Side-chain swaps in a minibinder against a DUF371 domain-containing protein

The target was a DUF371 domain-containing protein from Ignisphaera.

Target sequence: MFAWDRKHCLLYQLRFDNALLFQHLYKLTSLLLKAKHCAPQNSALNPALNCLTLNNSRTLLTLAVEKVEAWGHENVKASHKTTFEITRDEHLTPRGDCIIAVRASKGVADLDPTFKDLIRRESSILIIVLEAGGFRDIVIARGSEKLELSDTRRIIVRKSRYIEGATLGIEANKAARDLSRELISSLRNPSTKLVARLIAIDLNPLLGGDNSQ

Starting binder sequence: MSEFDEEKLKKIEAKFEADNTLVKIEVEVDGYKLKARLYKDKDGKLRIHILLKYEDDEGINIIIFITI

The two are predicted to dock like this:
């Protein structure tokens, strides 16, 4: 259960497929054991090296952010059980029950190239902060190497693993019907602005990096 | 709204320096501060903590726990 105002903590628990994570965690554990025995000045990983690694290498980029703006529409229902969508389209009928906002500033293809590169990593997670009408909701999903990010008009987030040209995130914890009803109610006003903040995190630096083939 | 607020945040932030932390990373991009760590819990199981904060006074604080 999540309730949001200013200065809130939100606790989520995610489960990952352990097959690939175990391989990466095993490598990482071995590196830390070697570092304790072979690094005379440091019994753990150097925190400064972690920071430098994240700031100075394409292969070590860990965090990317993006912003999409969109607007409400009087026909926003947001009742769809498995997806939500933000669209550049201006028209919305009540049949579009996954759409939460229209007149989006970007489709998924228009996102920043650095953000797209990061979210296409198999160990990436996506955090979406939705804000409208003084209300906020947060969605957590996964990225994937299979993301197409090719659709120029739509951004879709799904509870399933299904991917098509507009899919930005999969295995999401929330679809349209799971979003705050206060947030959705505010988005029935066409003058209400939605700000969607997209945050991509690559967990690979915690999991042992790219030593895999 | 949540009594989990600042005291629990401080306790979680302190855990990044605990002896059971195996790896940690800190990154800042566009006012977002990310702290993430891999650690062993008291049962020896591997877990990931993620703390994401937005630097503005609005106070976004997101904590994610990942079980393996």
């Amino acid at each position: 259960m999540f309730a949001w105002d200013r200065k809130h903590c939100l606790l989520y628990q995610l489960r990952f497929d352990n097959a690939l994570l175990f391989q990466h965690l095993y490598k990482l554990t071995s590196l830390l054991l070697k570092a304790k025995h072979c690094a005379p000045q440091n019994s753990a990983l150097n925190p400064a090296l972690n920071c430098l690694t994240l700031n100075n290498s394409r292969t070590l980029l860990t965090l990317a952010v993006e912003k999409v703006e969109a607007w409400g529409h009087e026909n926003v229902k947001a009742s769809h059980k498995t997806t939500f969508e933000i669209t550049r389209d201006e028209h919305l009928t009540p049949r579009g029950d996954c759409i939460i906002a229209v007149r989006a500033s970007k489709g998924v293809a228009d996102l920043d190239p650095t953000f797209k590169d990061l979210i296409r990593r198999e160990s990436s997670i996506l955090i979406i902060v939705l804000e409208a009408g003084g209300f906020r909701d947060i969605v957590i999903a996964r990225g994937s190497e299979k993301l197409e990010l090719s659709d120029t008009r739509r951004i879709i987030v799904r509870k399933s693993r299904y991917i098509e040209g507009a899919t930005l995130g999969i295995e999401a914890n929330k679809a349209a019907r799971d979003l705050s009803r206060e947030l959705i109610s505010s988005l029935r006003n066409p003058s209400t602005k939605l700000v969607a903040r997209l945050i991509a995190i690559d967990l690979n630096p915690l999991l042992g990096g790219d030593n895999s083939q | 709204m949540s009594e989990f607020d600042e005291e629990k945040l401080k306790k979680i932030e302190a855990k990044f320096e605990a002896d059971n932390t195996l790896v940690k990373i800190e990154v800042e991009v566009d006012g977002y501060k990310l702290k993430a760590r891999l650690y062993k819990d008291k049962d020896g199981k591997l877990r990931i903590h993620i703390l994401l904060k937005y630097e503005d006074d609005e106070g976004i604080n997101i904590i994610i726990f990942i079980t393996i």

Every binding outcome here was computed from predicted structures, and neither outcomes nor structures were measured.

The first design carried I60W, in the binder's fourth strand. Basically, it pushed predicted binding far downward. I60 had rested against target R136, while the surrounding backbone hydrogen-bonded to the target between H8 and L14. With tryptophan, no reliable bound arrangement emerged, perhaps because its large ring could not fit beside the paired strands. The starting binder remained the parent sequence, the best so far and the base for the next swap.

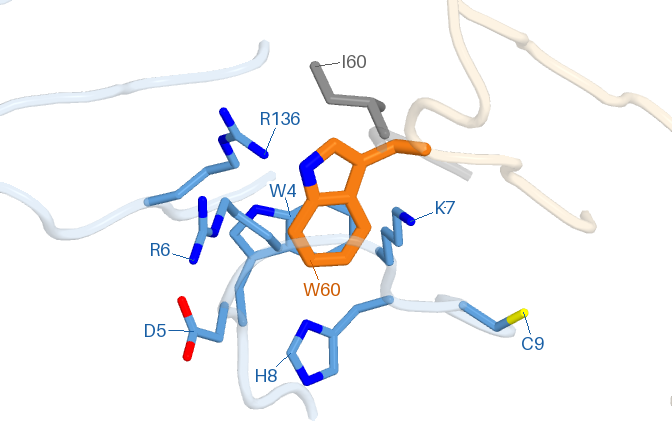
I60W laid onto the earlier pose near target W4, H8 and R136, with the old side chain gray, the new one orange and target residues blue. Throughout, dashed lines are the polar contacts of just the one model drawn; the description keeps to bonds found in a majority of the models.

When I48V was made in the third strand, the binder was predicted to bind about equally well. Isoleucine had packed against target L206 and L207, whereas valine, one carbon shorter, only grazed them. Close packing here seemed dispensable, but the swap was not kept.

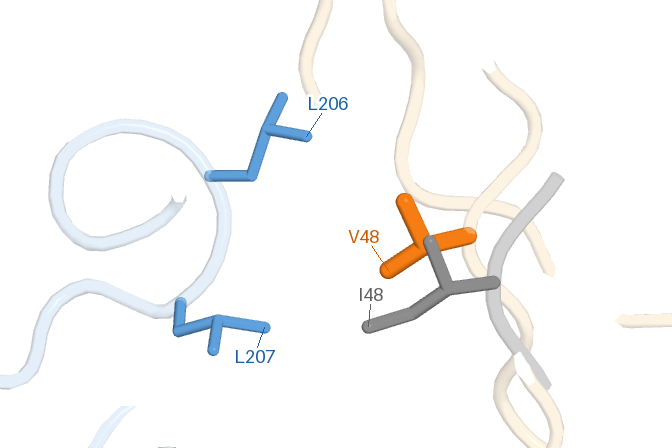
I48V beside target L206 and L207.

When I62A was applied to the fourth strand, predicted binding fell steeply. I62 had nestled against target I127 and I138, and the alanine variant could not be placed with confidence. A lone methyl group probably left this hydrophobic patch of the target's strands uncovered. I62 stayed.

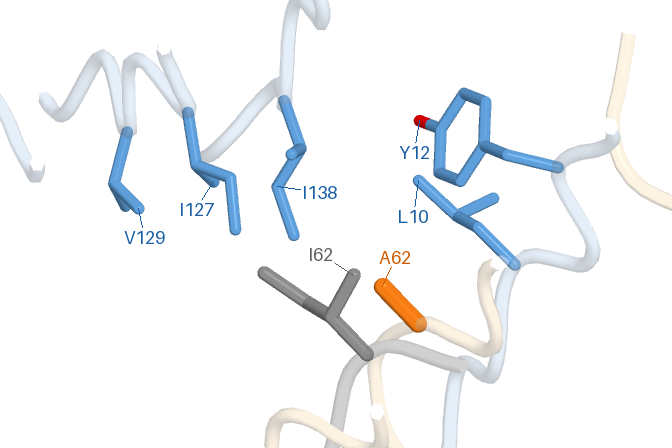
I62A among target L10, Y12, I127, V129 and I138.

With E55K in place in the third strand, the target was predicted to be engaged better than by the parent sequence. Neither side chain held a lasting target contact. The binder shifted, and its N61 stopped packing against target C9. The charge reversal may have mattered, but the contacts did not explain the gain. E55K was carried forward.

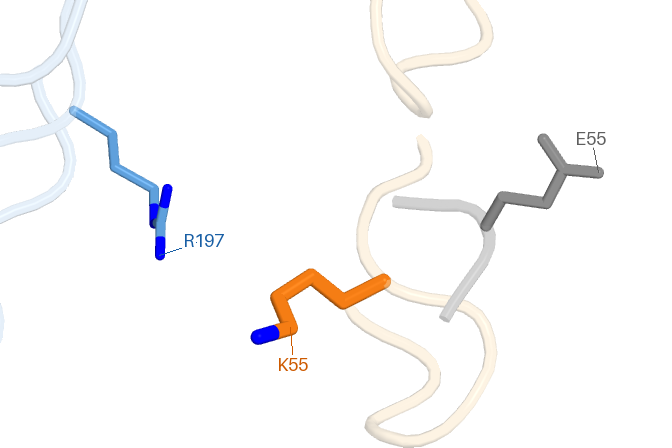
E55K near target R197, with the old binder laid onto the new pose.

L46E, in the third strand, pushed predicted binding sharply downward. Leucine had leaned on T29 in a target helix, while glutamate found no stable partner and the binder moved. Burying a carboxylate means stripping away its water, a cost that probably went unrepaid here. The swap was discarded.

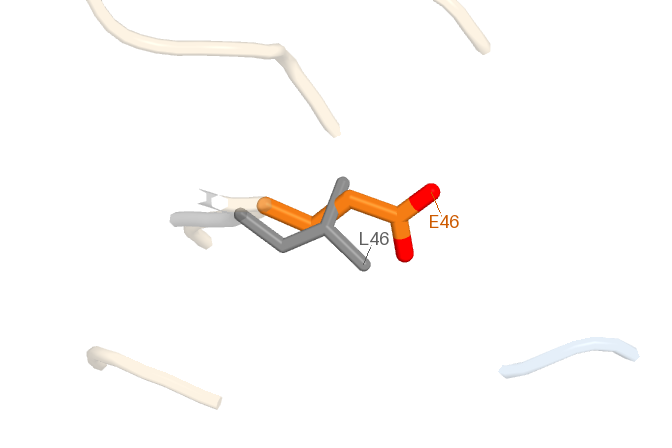
L46E with the old binder laid onto the new pose and no target residue near enough to draw.

Given M1I at its N-terminus, the binder was expected to bind about as well as before. Methionine had covered target L10 and L11, whereas isoleucine only brushed target D5. As the pose changed, binder F4 and I48 picked up target C9 and L203, and binder I63 gained a backbone hydrogen bond to target H8. Binder I60 and I63 lost their packing on target R136 and L11, so gains and losses may have cancelled. M1 was retained.

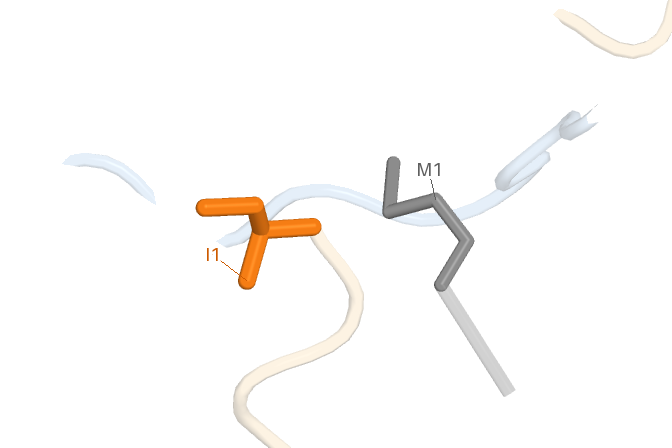
M1I with the old binder laid onto the new pose and no target residue within drawing range.

When K24R was applied to the first strand, predicted binding went up. Lysine had skimmed target L206, and arginine met target Q41 just as lightly. The binder resettled, bringing its I25, I50 and I60 against target P205, I201 and I138, respectively, while its I60, I62 and I64 left target R136, I138 and I127. The benefit may therefore have come from repacking elsewhere. K24R joined E55K in the parent sequence.

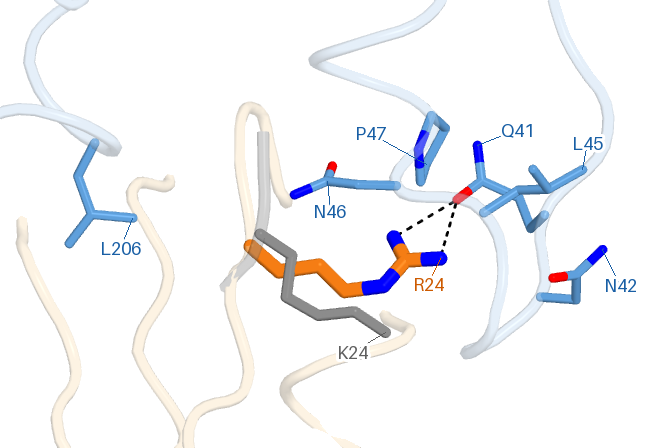
K24R near target Q41, N42, L45 and L206.

With D56T in place in the third strand, modelled engagement was far worse than with the parent sequence. Neither residue contacted the target consistently. In the altered pose, binder I62 gained target I138 but lost target L10 and I140, and binder I50 came off target I201. Reduced hydrophobic packing was a possible, indirect cause. The swap was set aside.

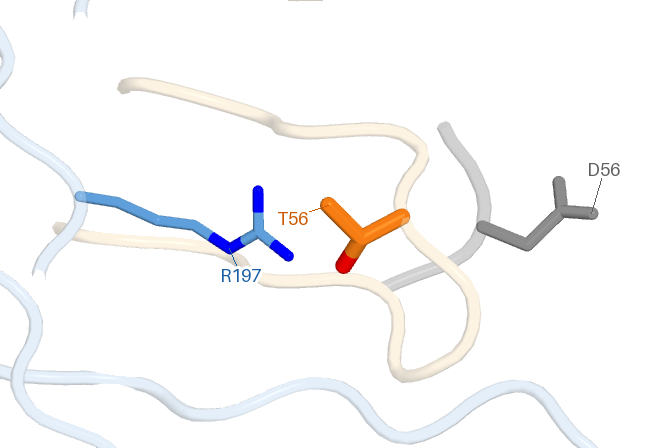
D56T near target R197, with the old binder laid onto the new pose.

E58L, in the loop before the fourth strand, drove predicted binding far downward. Glutamate had lain against target W4, while leucine scarcely reached target H8. The binder shifted, gaining contacts from its I62 and I64 to target I127, I138 and I140, but its I50, I60 and I62 lost target I201, I138 and L10, respectively. The added hydrophobic side chain apparently found nowhere to bury itself. E58 stayed.

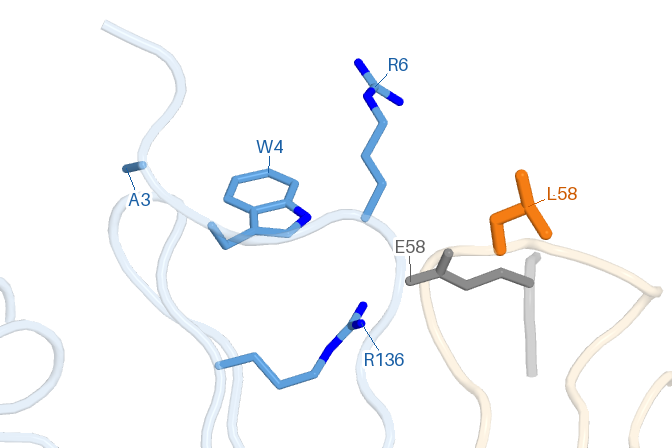
E58L near target A3, W4, R6 and R136.

When I68L was made at the C-terminus, the binder was predicted to bind about equally well. Leucine kept isoleucine's contact with target F22 and added target F16, while a shift took binder I25 off target P205. These aromatic rings seemed to accept either aliphatic shape, and the parent sequence was unchanged.

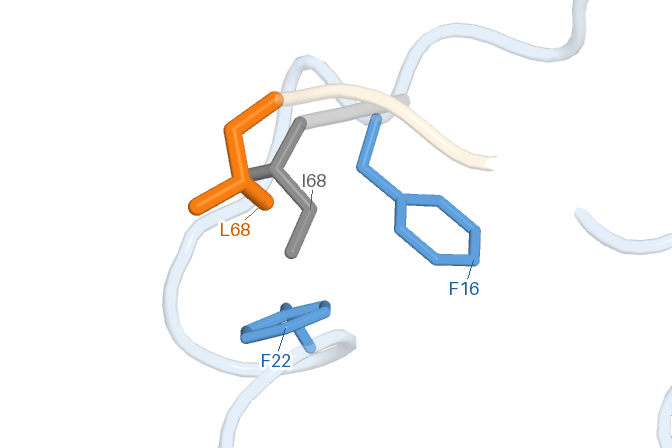
I68L beside target F16 and F22.

When K8R/I25F/I50V/Y54F was applied, predicted binding rose. In the binder's helix, K8 had lacked a regular partner, whereas R8 hydrogen-bonded to the backbone of target K7. In the first strand, F25 kept isoleucine's contacts with target P205 and L206 and also reached target T62, plausibly because its ring spanned more surface.

The third-strand swaps both reduced contact. I50 had packed against target I201, but V50 only grazed it and target L203, and F54 lost tyrosine's faint touch on target R197. The pose also moved, separating binder V27 from target T62. No swap was isolated, so none could take the credit, and all four entered the parent sequence.

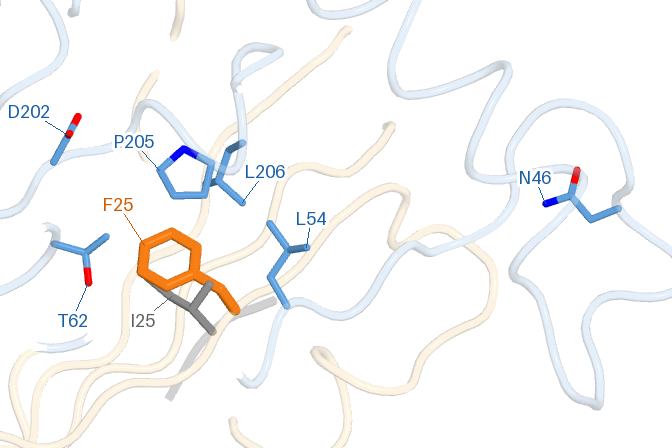
I25F among target L54, T62, P205 and L206.

With I68L in place on this new background, the target was predicted to be engaged about as well as by the parent sequence. Isoleucine now sat against target N18, and leucine against target L21 instead. This end of the binder again seemed able to vary its partners at little cost. I68 was retained.

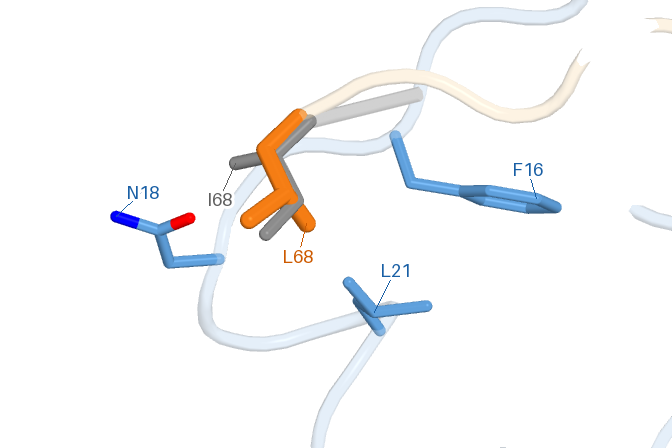
I68L near target F16, N18 and L21.

Basically, T67S in the fourth strand moved predicted binding nowhere. Threonine had packed against target Q13, and serine hydrogen-bonded to it instead. Both kept the backbone hydrogen bonds to target L14 and F16, which probably mattered more than threonine's methyl group. The swap was not kept.

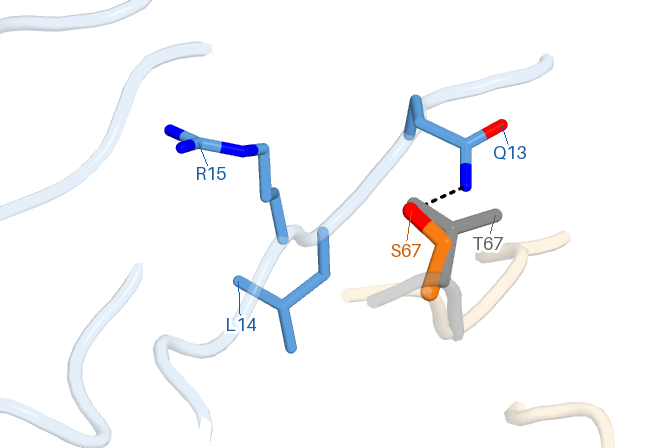
T67S beside target Q13, L14 and R15.

When A36V was made in the second strand, the binder was predicted to bind far worse. Both residues made only glancing contact with target L206, but the pose changed. Binder F25 traded target P205 for L61, and binder V27 and V29 both left target L63. New contacts from binder V29 and Y32 to target V65 and R197 evidently did not compensate. Valine's branched bulk may have wedged the sheet out of position, and A36 stayed.

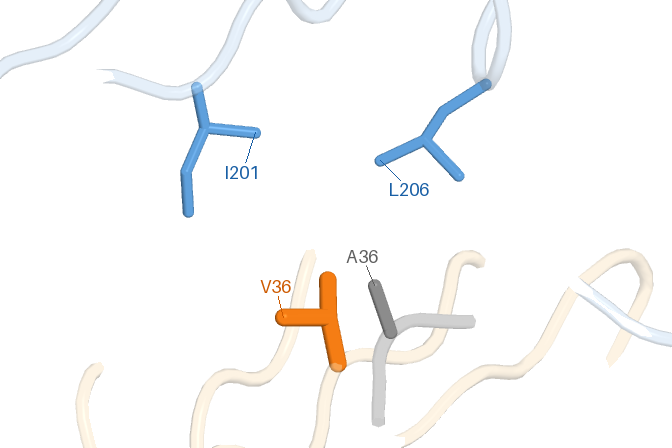
A36V near target I201 and L206.

When the reversal R24K was applied, predicted binding stayed about flat. Arginine had brushed target C51, L52 and L206, and lysine brushed only L206. Arginine's earlier advantage thus appeared to depend on the surrounding sequence and pose. The parent sequence kept R24.

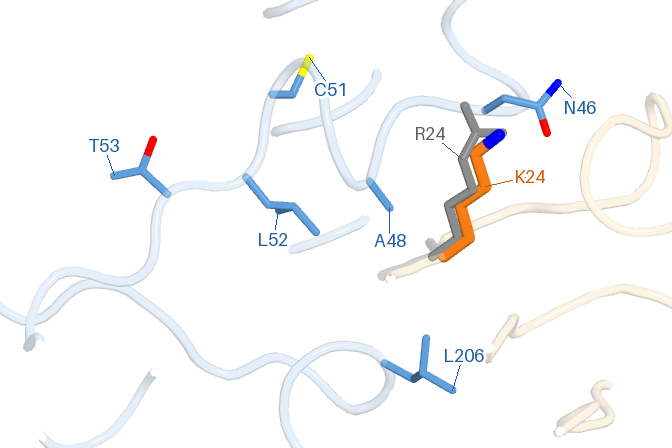
R24K near target N46, C51, L52 and L206.

With D56T in place on the current background, the target was predicted to be engaged better than by the parent sequence. Aspartate had held no persistent contact, whereas threonine lightly met target E131, R136 and R197. As the binder shifted, its F4 settled against target R6 and C9, and its E6 formed a salt bridge with target R6. Binder D30, I48 and I60 lost target V65, L203 and I138, respectively. The same swap had fared far worse before K8R/I25F/I50V/Y54F, suggesting that this group changed which poses were within reach. D56T was kept.

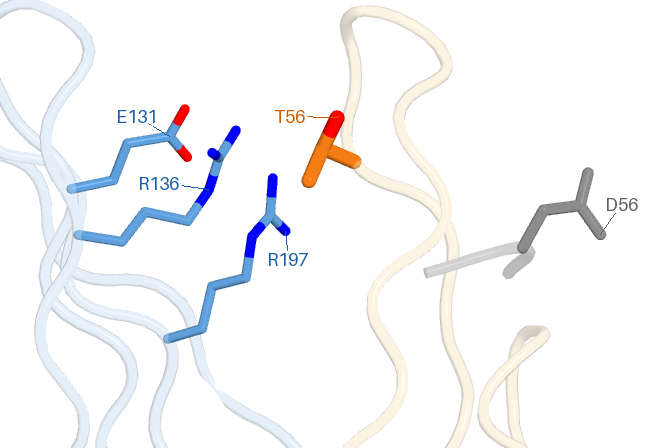
D56T near target E131, R136 and R197, with the old binder laid onto the new pose.

The best design overall carried K8R/K24R/I25F/I50V/Y54F/E55K/D56T. It was predicted to bind far better than the starting binder, with a confidently modelled interface.

Final binder sequence: MSEFDEERLKKIEAKFEADNTLVRFEVEVDGYKLKARLYKDKDGKLRIHVLLKFKTDEGINIIIFITI

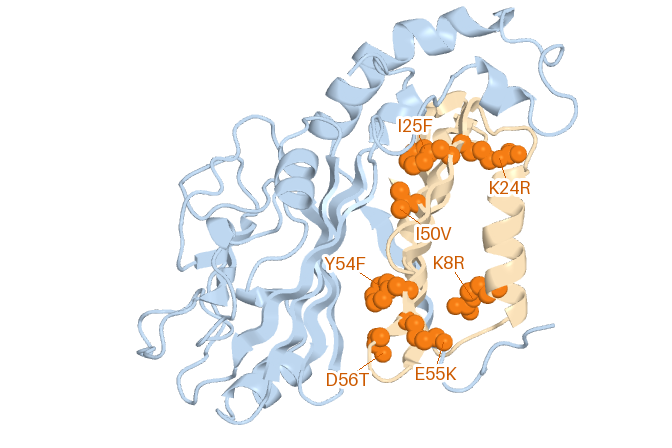
The whole final complex, with the target pale blue, the binder pale orange and side chains that differ from the start as orange spheres.

The predictions favored a binder whose residues 61, 63, 65 and 67 paired backbone to backbone with the target from H8 to F16, flanked by hydrophobic packing. On the binder, that meant aliphatic side chains at I60 and I62, leucine at 46 against the target helix bearing F22, Y26 and T29, and a small residue at 36. Nonpolar binder residues F25, V27, V29 and L34 covered target L63, I201, P205 and L206. Conservative swaps were tolerated at binder positions 1, 48, 67 and 68.

The predictions disfavored tryptophan at binder position 60, alanine at 62, glutamate at 46, valine at 36 and leucine at 58. At the margins they favored binder K55 and, depending on background, R24 and T56. These residues had little or no direct target contact, so their predicted value would need rechecking whenever the rest of the binder changed.